Designing an antibody against a DUF503 protein

The binder covers a patch of strands and adjoining loops on a DUF503 domain-containing protein from Chloroflexota. Hydrophobic side chains make up much of this surface, with several acidic residues alongside them. The binder is an antibody Fv, made of a heavy and a light variable domain.

Target sequence: MIVSVCKLFLILPSRSLKDKRRIVRSLTEKAASRFRISVSEVDSNDVPAAAVIGMSSVSSESRHANSIIDRAIEFIQAERPDIEMMDVERETLTGF

Starting design: VH: QVQLQQPGAELVKPGASVKLSCKASGYLNSWDTFHWVKQRPGRGLEWIGRIFLGRGRAAYNEKFKSKATLQVDKPSSTAYMQLSSLTSEDSAVYYCARGSVKYYSPFAYWGQGTTLTVSS VL: QAVVTQESALTTSPGETVTLTCRSSTGAVADGYIANWVQEKPDHLFTGLIGGTYFRLPGVPARFSGSLIGDKAALTITGGQTEDEAIYFCALTRNMITVFGGGTKLTVL

Backbone model:
């Protein structure tokens, strides 16, 4: 069993925690629905314009699991061209 | 108060490299950014790129991708821009600007600029 | 890469309202652009005015406001003052890339 995981470190056009939650919920719900993967805000913070989104994909093959995460990242960037991606942390988990 | 300190002038020879510095004072958030901007007479402002303080990740204007390398040193709160293979086209004033994630503003505070002269 | 266009020069008088605009060659500013406004005063004194298209930075006088008008970003100075004579730059950010406009020289007579 292969699990591809990532954290996306995002800067959002938001000046309130309420607006951040709304933007993050919209992104996470759309990505989870589109790619049938687990997507959630992780590492919560009190900075209104900053969010960390975690994603995971499971497959029998590393290439397939990683490809789904790649496409999900591209989807998020295309959906919200007004956000900035500060960093992407990736890991492929094997041996389950 | 946030202040950005840059050297006033640098004189370098064609073909060389130079590393310009921008030292920040005051509170720095790891989500904050440093931006670099080029100004030549009559040419307005050109955005070179930006780098996040916390992660050191940079984004570049495509025009400058092969010319500029951005770095940050978190302990000293200093951003750096290295310019390589210098020509007379690189002679300009180079500003650093600091963004604030709190105010969603990439250009909140500016340094005084460094005048780079590439002399043949 | 987008070309960002601003009026080259505008003239106003003390007490008057003036609006500076900022346009992208690739589409409406509302379509994923974030606009930022910066003031340059003599001897290369740069000051941030507006971030996130709408948000006045701390210490910026209340007469400055940011907005969208049609396909453009706008900086409005309500009741302009002689000290507002400066060059005003728009910077548009989309897909993590920022492009500056050519700047608008505002003269206050």
């Amino acid at each position: 069993m292969i699990v591809s995981v990532c954290k996306l470190f995002l800067i959002l056009p938001s000046r309130s925690l309420k607006d951040k939650r709304r933007i993050v919920r919209s992104l996470t719900e759309k990505a989870a629905s589109r790619f049938r993967i687990s997507v959630s805000e992780v590492d919560s913070n009190d900075v209104p314009a900053a969010a960390v989104i975690g994603m995971s994909s499971v497959s029998s093959e590393s290439r397939h699991a990683n490809s789904i995460i790649d496409r999900a990242i591209e989807f998020i960037q295309a959906e919200r061209p007004d956000i900035e991606m500060m960093d992407v942390e990736r890991e492929t988990l094997t041996g389950f | 108060q946030v202040q950005l300190q840059q050297p006033g002038a640098e004189l370098v020879k064609p073909g060389a490299s130079v590393k310009l510095s921008c030292k920040a004072s005051g509170y720095l958030n790891s989500w904050d950014t440093f931006h670099w901007v080029k100004q030549r007479p009559g040419r307005g402002l050109e955005w070179i790129g930006r780098i996040f303080l916390g992660r050191g990740r940079a984004a570049y204007n495509e025009k400058f991708k092969s010319k500029a390398t951005l770095q940050v040193d978190k302990p000293s709160s200093t951003a750096y821009m290295q310019l390589s293979s210098l020509t007379s086209e690189d002679s300009a004033v180079y500003y650093c600007a600091r963004g604030s994630v709190k105010y969603y503003s990439p250009f909140a505070y500016w340094g005084q600029g460094t005048t780079l002269t590439v002399s043949s | 890469q987008a070309v960002v266009t601003q009026e080259s020069a505008l003239t106003t008088s003390p007490g008057e309202t003036v609006t500076l605009t900022c346009r992208s060659s690739t589409g409406a500013v509302a379509d994923g652009y974030i606009a930022n406004w910066v003031q340059e005063k003599p001897d290369h004194l740069f000051t941030g005015l507006i971030g996130g298209t709408y948000f006045r930075l701390p210490g910026v006088p209340a007469r400055f406001s940011g907005s969208l008008i049609g396909d453009k970003a706008a900086l409005t100075i309500t009741g302009g003052q002689t000290e507002d004579e400066a060059i005003y730059f728009c910077a548009l950010t989309r897909n993590m890339i920022t492009v500056f406009g050519g700047g608008t020289k505002l003269t206050v007579l």

Every structure and binding outcome described here is a computational prediction, and none has been measured. Binder residues carry the prefix H: or L: for the heavy or light chain, while target residues have no prefix. Numbering runs sequentially along each chain and follows no antibody scheme.

In the starting model, H:W31 lies across F9, I11, A50, V52 and M86, and H:F52 meets I11 and M86. H:R50 and H:R55 form salt bridges with E84 and E89, respectively. CDR-H3 reaches I11 and the loops around P13 and V47, while the light chain touches R15 and the stretch around P81 to M85. Each design below makes one swap in the current lead, which at first is the starting design.

Design 1. H:S100->A removes a hydroxyl from a CDR-H3 residue that has no consistent contact with the target. The result is a predicted loss, and the starting design remains the current lead. Alanine makes no regular contact either, but the surroundings change. H:F52 trades I11 for D87, H:W31 leaves M86, and the salt bridge from H:R50 to E84 disappears. The serine may help hold the loop in shape, which would let it affect the interface indirectly.

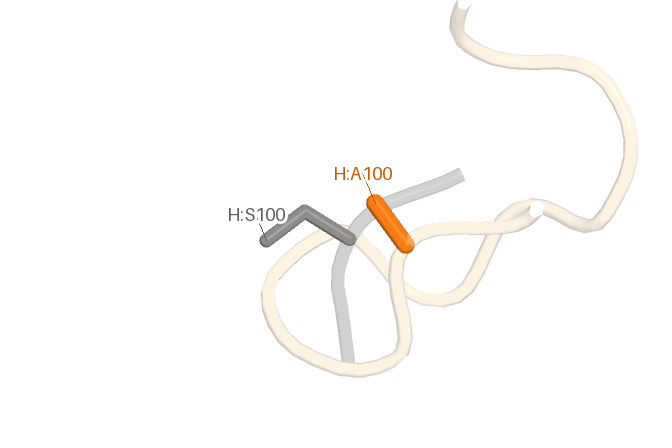
The H:S100->A site has no target residue close enough to draw; in the close-ups, the old side chain is gray, the new one orange and target residues blue. These views use one predicted model apiece and draw its polar contacts as dashes; the discussion ignores those that don't recur across predictions.

Design 2. In CDR-H1, H:S30->G strips the side chain from a serine that only grazes M86. Predicted binding is about the same, so the swap is not kept. Glycine stays at the fringe of M86, and elsewhere L:G32 gains a backbone-to-backbone hydrogen bond with D82. The serine side chain seems to contribute little.

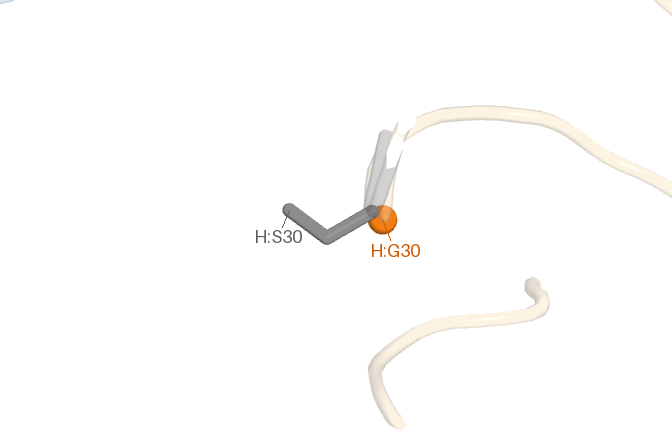
Close-up of H:S30->G, with no target residue near enough to be shown.

Design 3. H:Y104->H puts a smaller ring in CDR-H3, where tyrosine rests against I11, L12 and P13 and hydrogen-bonds to the backbone of D82. This brings a predicted gain, and the design becomes the current lead. Histidine hydrogen-bonds to the backbone of L12 and S14 and sits against P13 and A49. The binder also settles into a different position: H:W31 exchanges M86 for A51, H:F52 exchanges I11 for F9, and H:R50 gives up its E84 salt bridge for a hydrogen bond to the M86 backbone. A less bulky side chain may be what permits this fit. With so much moving, the gain cannot be assigned to the new hydrogen bonds alone.

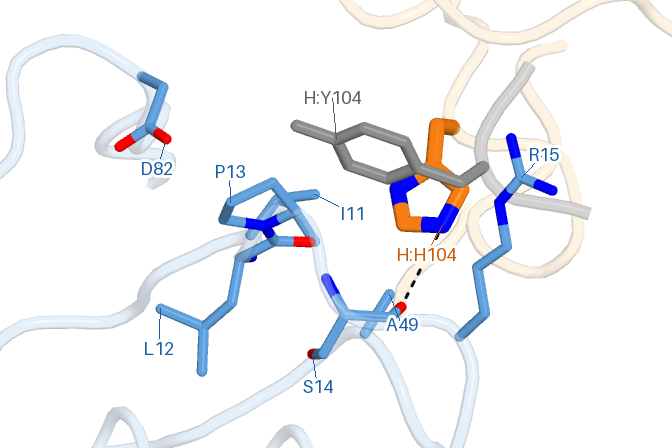
H:Y104->H is shown with target residues I11, L12, P13, S14, R15, A49 and D82.

Design 4. H:R57 in CDR-H2 now lies against D87, and H:R57->Q replaces it with a polar but neutral side chain. A predicted loss follows, and the current lead keeps its arginine. Glutamine still touches D87, and H:R55 even adds contact with E89. The likely cost is the missing positive charge beside an acidic part of the target.

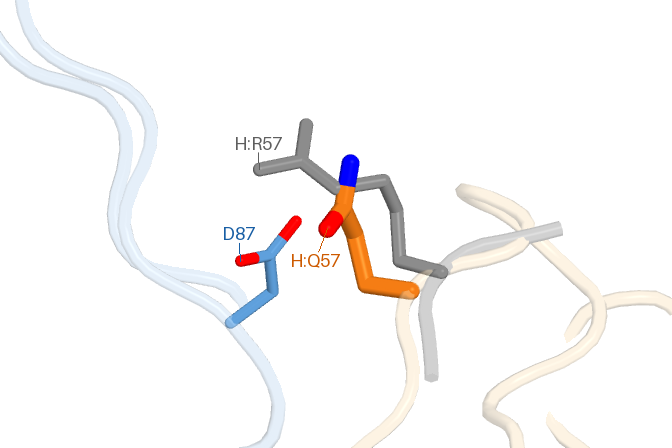
H:R57->Q is shown beside target residue D87.

Design 5. H:P106->S replaces a CDR-H3 proline that has no lasting contact with the target. The model gives a predicted gain, and the serine is carried into the current lead. It only brushes E84, which is too little to explain the result. Proline restricts the backbone, so removing it may let the loop adopt a more suitable shape.

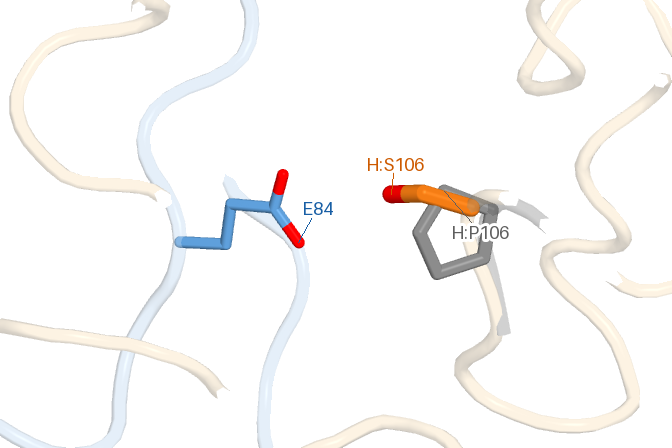
H:P106->S is shown with target residue E84.

Design 6. H:H104->L substitutes a nonpolar side chain for the histidine that touches P13 and A49 and hydrogen-bonds to the L12 and S14 backbone. There is no clear change in predicted binding, and histidine stays. Leucine retains only the contact with A49, so those hydrogen bonds appear dispensable. Both histidine and leucine are smaller than the original tyrosine, which suggests that size matters more here than polarity.

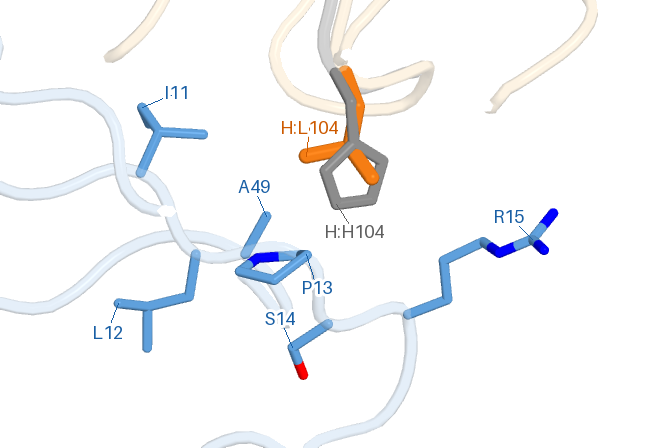
H:H104->L is shown among target residues I11, L12, P13, S14, R15 and A49.

Design 7. H:G54->L adds a hydrophobic side chain in CDR-H2, where glycine makes no regular contact with the target. The outcome is a predicted gain, making this design the current lead. Leucine reaches F9, which H:W31 and H:F52 also touch. It probably helps by covering more of that aromatic ring and shielding it from water.

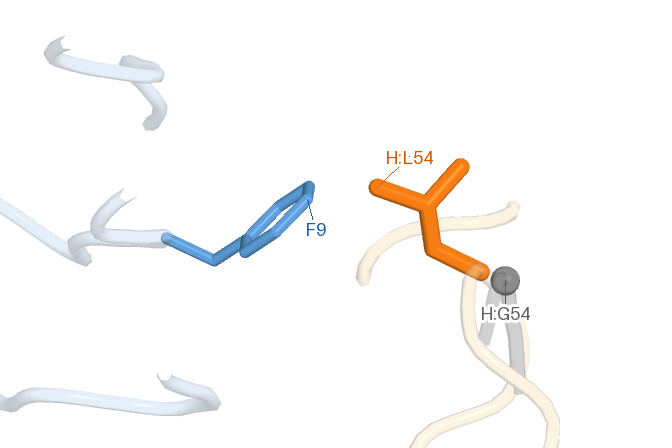
H:G54->L is shown next to target residue F9.

Design 8. H:N29->D introduces a negative charge at a CDR-H1 position in marginal contact with V47. The prediction is essentially unchanged, and the current lead stands. Aspartate has nearly the same shape as asparagine and makes the same faint contact. The position probably remains exposed enough for water to accommodate the charge.

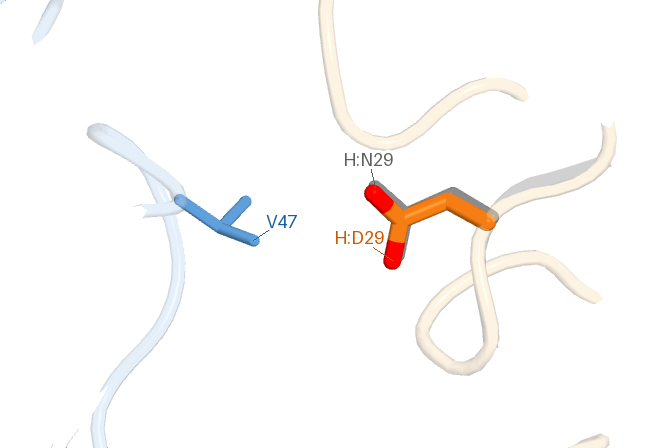
H:N29->D is shown with target residue V47.

Design 9. H:F52->Y adds a hydroxyl to the CDR-H2 ring that nestles against F9, M86 and D87. The predicted loss is large, so phenylalanine is retained. Tyrosine keeps M86 and D87 but loses touch with F9. A plausible reading is that the site is snug, leaving no room for an extra atom without disturbing the ring's placement.

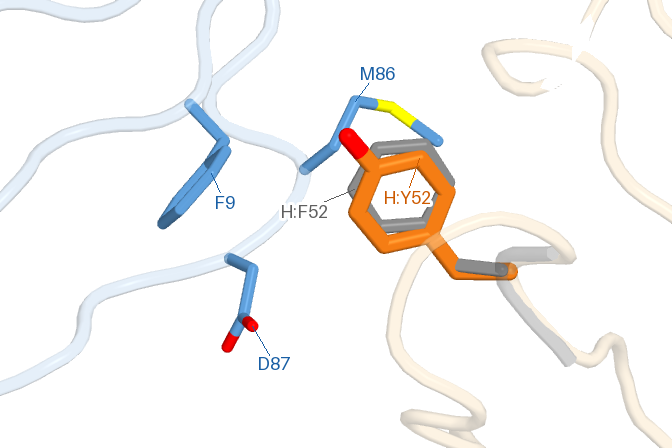
H:F52->Y is shown with target residues F9, M86 and D87.

Design 10. In CDR-L2, L:F55->G removes a ring that leans on P13 and R15. This causes a large predicted loss and is discarded. Glycine makes no consistent contact, and the effect spreads to CDR-H3: H:V101 loses I11 and V47, and H:H104 loses its hydrogen bond to L12. H:S105 gains a hydrogen bond to E84 and contact with M86, but these do not compensate. An aromatic ring suits both proline and arginine as a partner, and this one may also steady the seating of the heavy-chain loop.

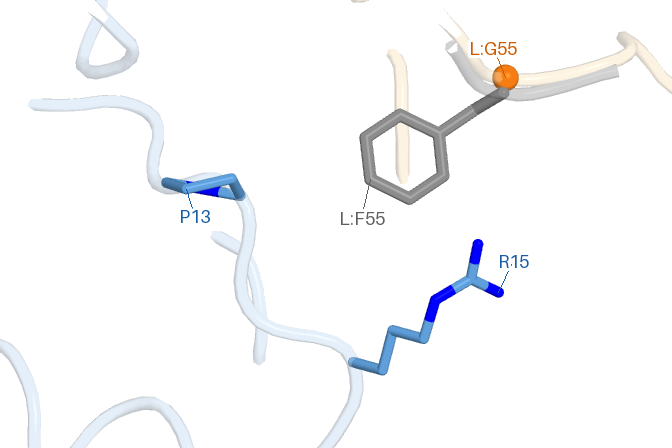
L:F55->G is shown with target residues P13 and R15.

Design 11. L:D31->N neutralizes a CDR-L1 aspartate that just skims P81. Predicted binding holds level, and the swap is not carried forward. Asparagine is equally peripheral, although L:M96 picks up contact with M85. Charge seems to matter little at this edge of the interface.

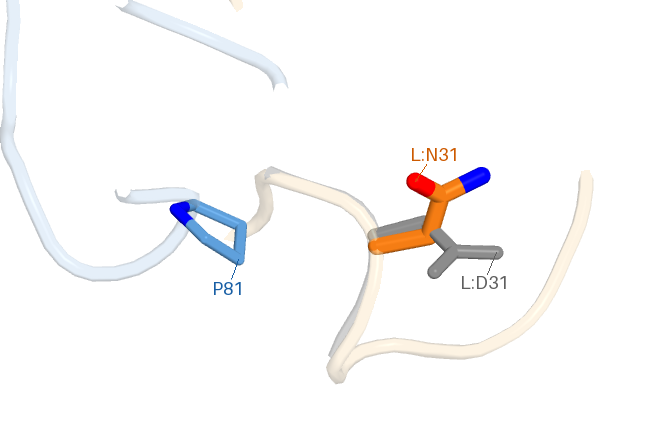
L:D31->N is shown near target residue P81.

Design 12. L:M96->F exchanges a flexible CDR-L3 side chain, resting on M86, for a rigid aromatic one. Neither a gain nor a loss is predicted, so methionine remains. Phenylalanine spreads across M85, M86 and D87. The site apparently accepts either hydrophobic residue, and a wider contact area does not by itself improve the prediction.

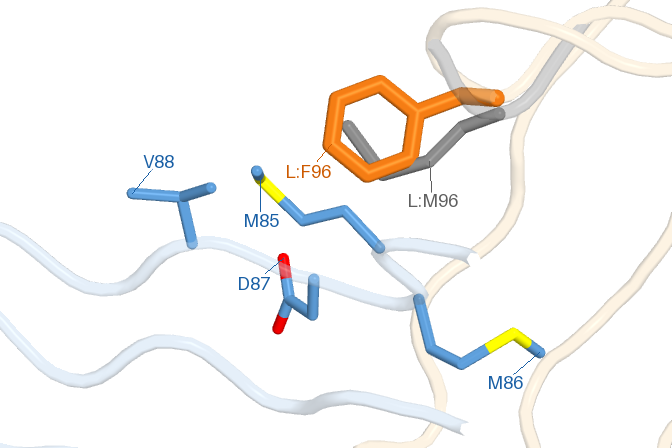
L:M96->F is shown with target residues M85, M86, D87 and V88.

Design 13. H:W31->V shrinks the CDR-H1 side chain that spans F9, I11, A50, A51 and V52. A large predicted loss results, leaving the current lead as it is. Valine reaches only I11. H:R55 also loses its close contact with D87, H:V101 leaves V47, and H:H104 no longer hydrogen-bonds to S14, while L:M96 gains D87. Valine is hydrophobic too, so the likely problem is that it cannot cover the broad patch that tryptophan does, and neighboring contacts loosen as a result.

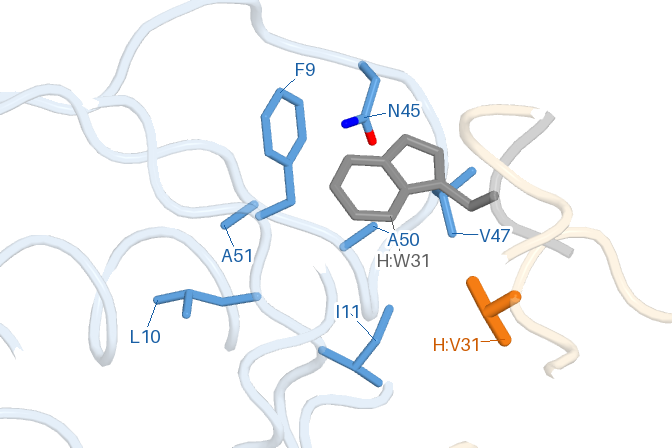
H:W31->V is shown with target residues F9, L10, I11, N45, V47, A50 and A51.

Design 14. L:A30->V enlarges a CDR-L1 residue at the fringe of P81. The design is predicted to bind about as well as the current lead and does not replace it. Valine still makes only glancing contact, though L:I34 now touches I83. The added bulk probably lies too far from the target to be useful.

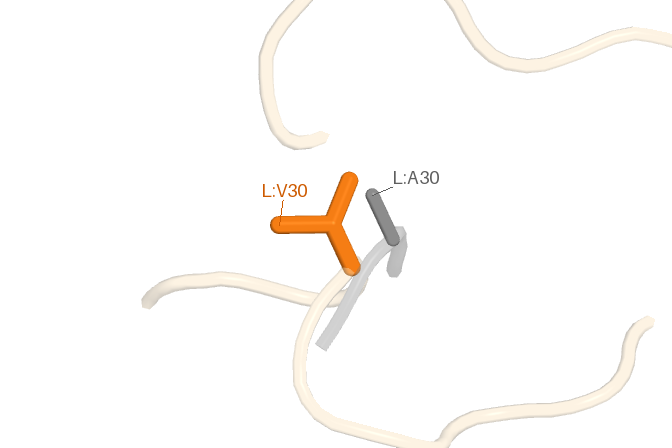
Close-up of L:A30->V, with no target residue within drawing range.

Design 15. H:F52->W places a larger ring system where phenylalanine meets F9, M86 and D87. The model returns a large predicted loss, and phenylalanine stays. Tryptophan touches the same residues, so the contacts alone do not explain the drop. Taken with the tyrosine result, it suggests a site that tolerates neither extra bulk nor, perhaps, a polar atom on the ring.

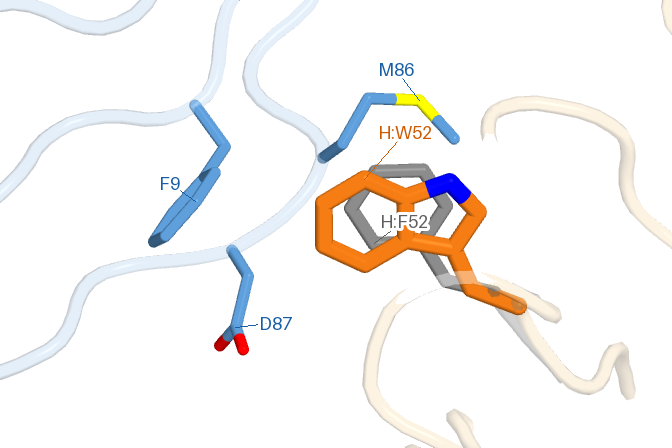
H:F52->W is shown against target residues F9, M86 and D87.

The best design overall is design 7, which carries H:Y104->H, H:P106->S and H:G54->L. It shows a large predicted gain over the start, and its interface is modelled with confidence.

Final design: VH: QVQLQQPGAELVKPGASVKLSCKASGYLNSWDTFHWVKQRPGRGLEWIGRIFLLRGRAAYNEKFKSKATLQVDKPSSTAYMQLSSLTSEDSAVYYCARGSVKYHSSFAYWGQGTTLTVSS VL: QAVVTQESALTTSPGETVTLTCRSSTGAVADGYIANWVQEKPDHLFTGLIGGTYFRLPGVPARFSGSLIGDKAALTITGGQTEDEAIYFCALTRNMITVFGGGTKLTVL

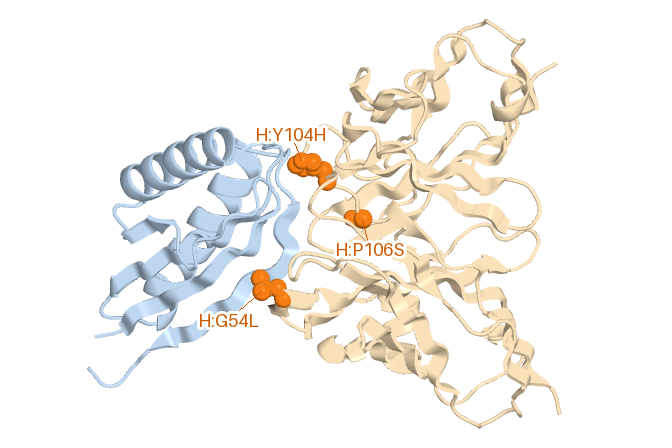
The final complex shows the target in pale blue and the binder in pale orange, with side chains that differ from the start as orange spheres.

On this target, the predictions favor broad hydrophobic coverage of the strand surface around F9 and I11. That means tryptophan at H:31, phenylalanine at H:52 and leucine at H:54, with H:V101 alongside on I11 and V47. They also favor positive charge beside the acidic residues: in the final model H:R55 forms salt bridges with D87 and E89, and H:R57 with D87. The loop from L12 to R15 is best met by an aromatic ring at L:55 and a medium-sized side chain, histidine or leucine, at H:104. Serine is preferred to alanine at H:100 and to proline at H:106, possibly for the sake of loop shape.

The swaps tried at H:29, H:30, L:30, L:31 and L:96 make little predicted difference. What the predictions argue against is shrinking H:W31 or L:F55, enlarging H:F52 even to another aromatic residue, and removing the charge from H:R57.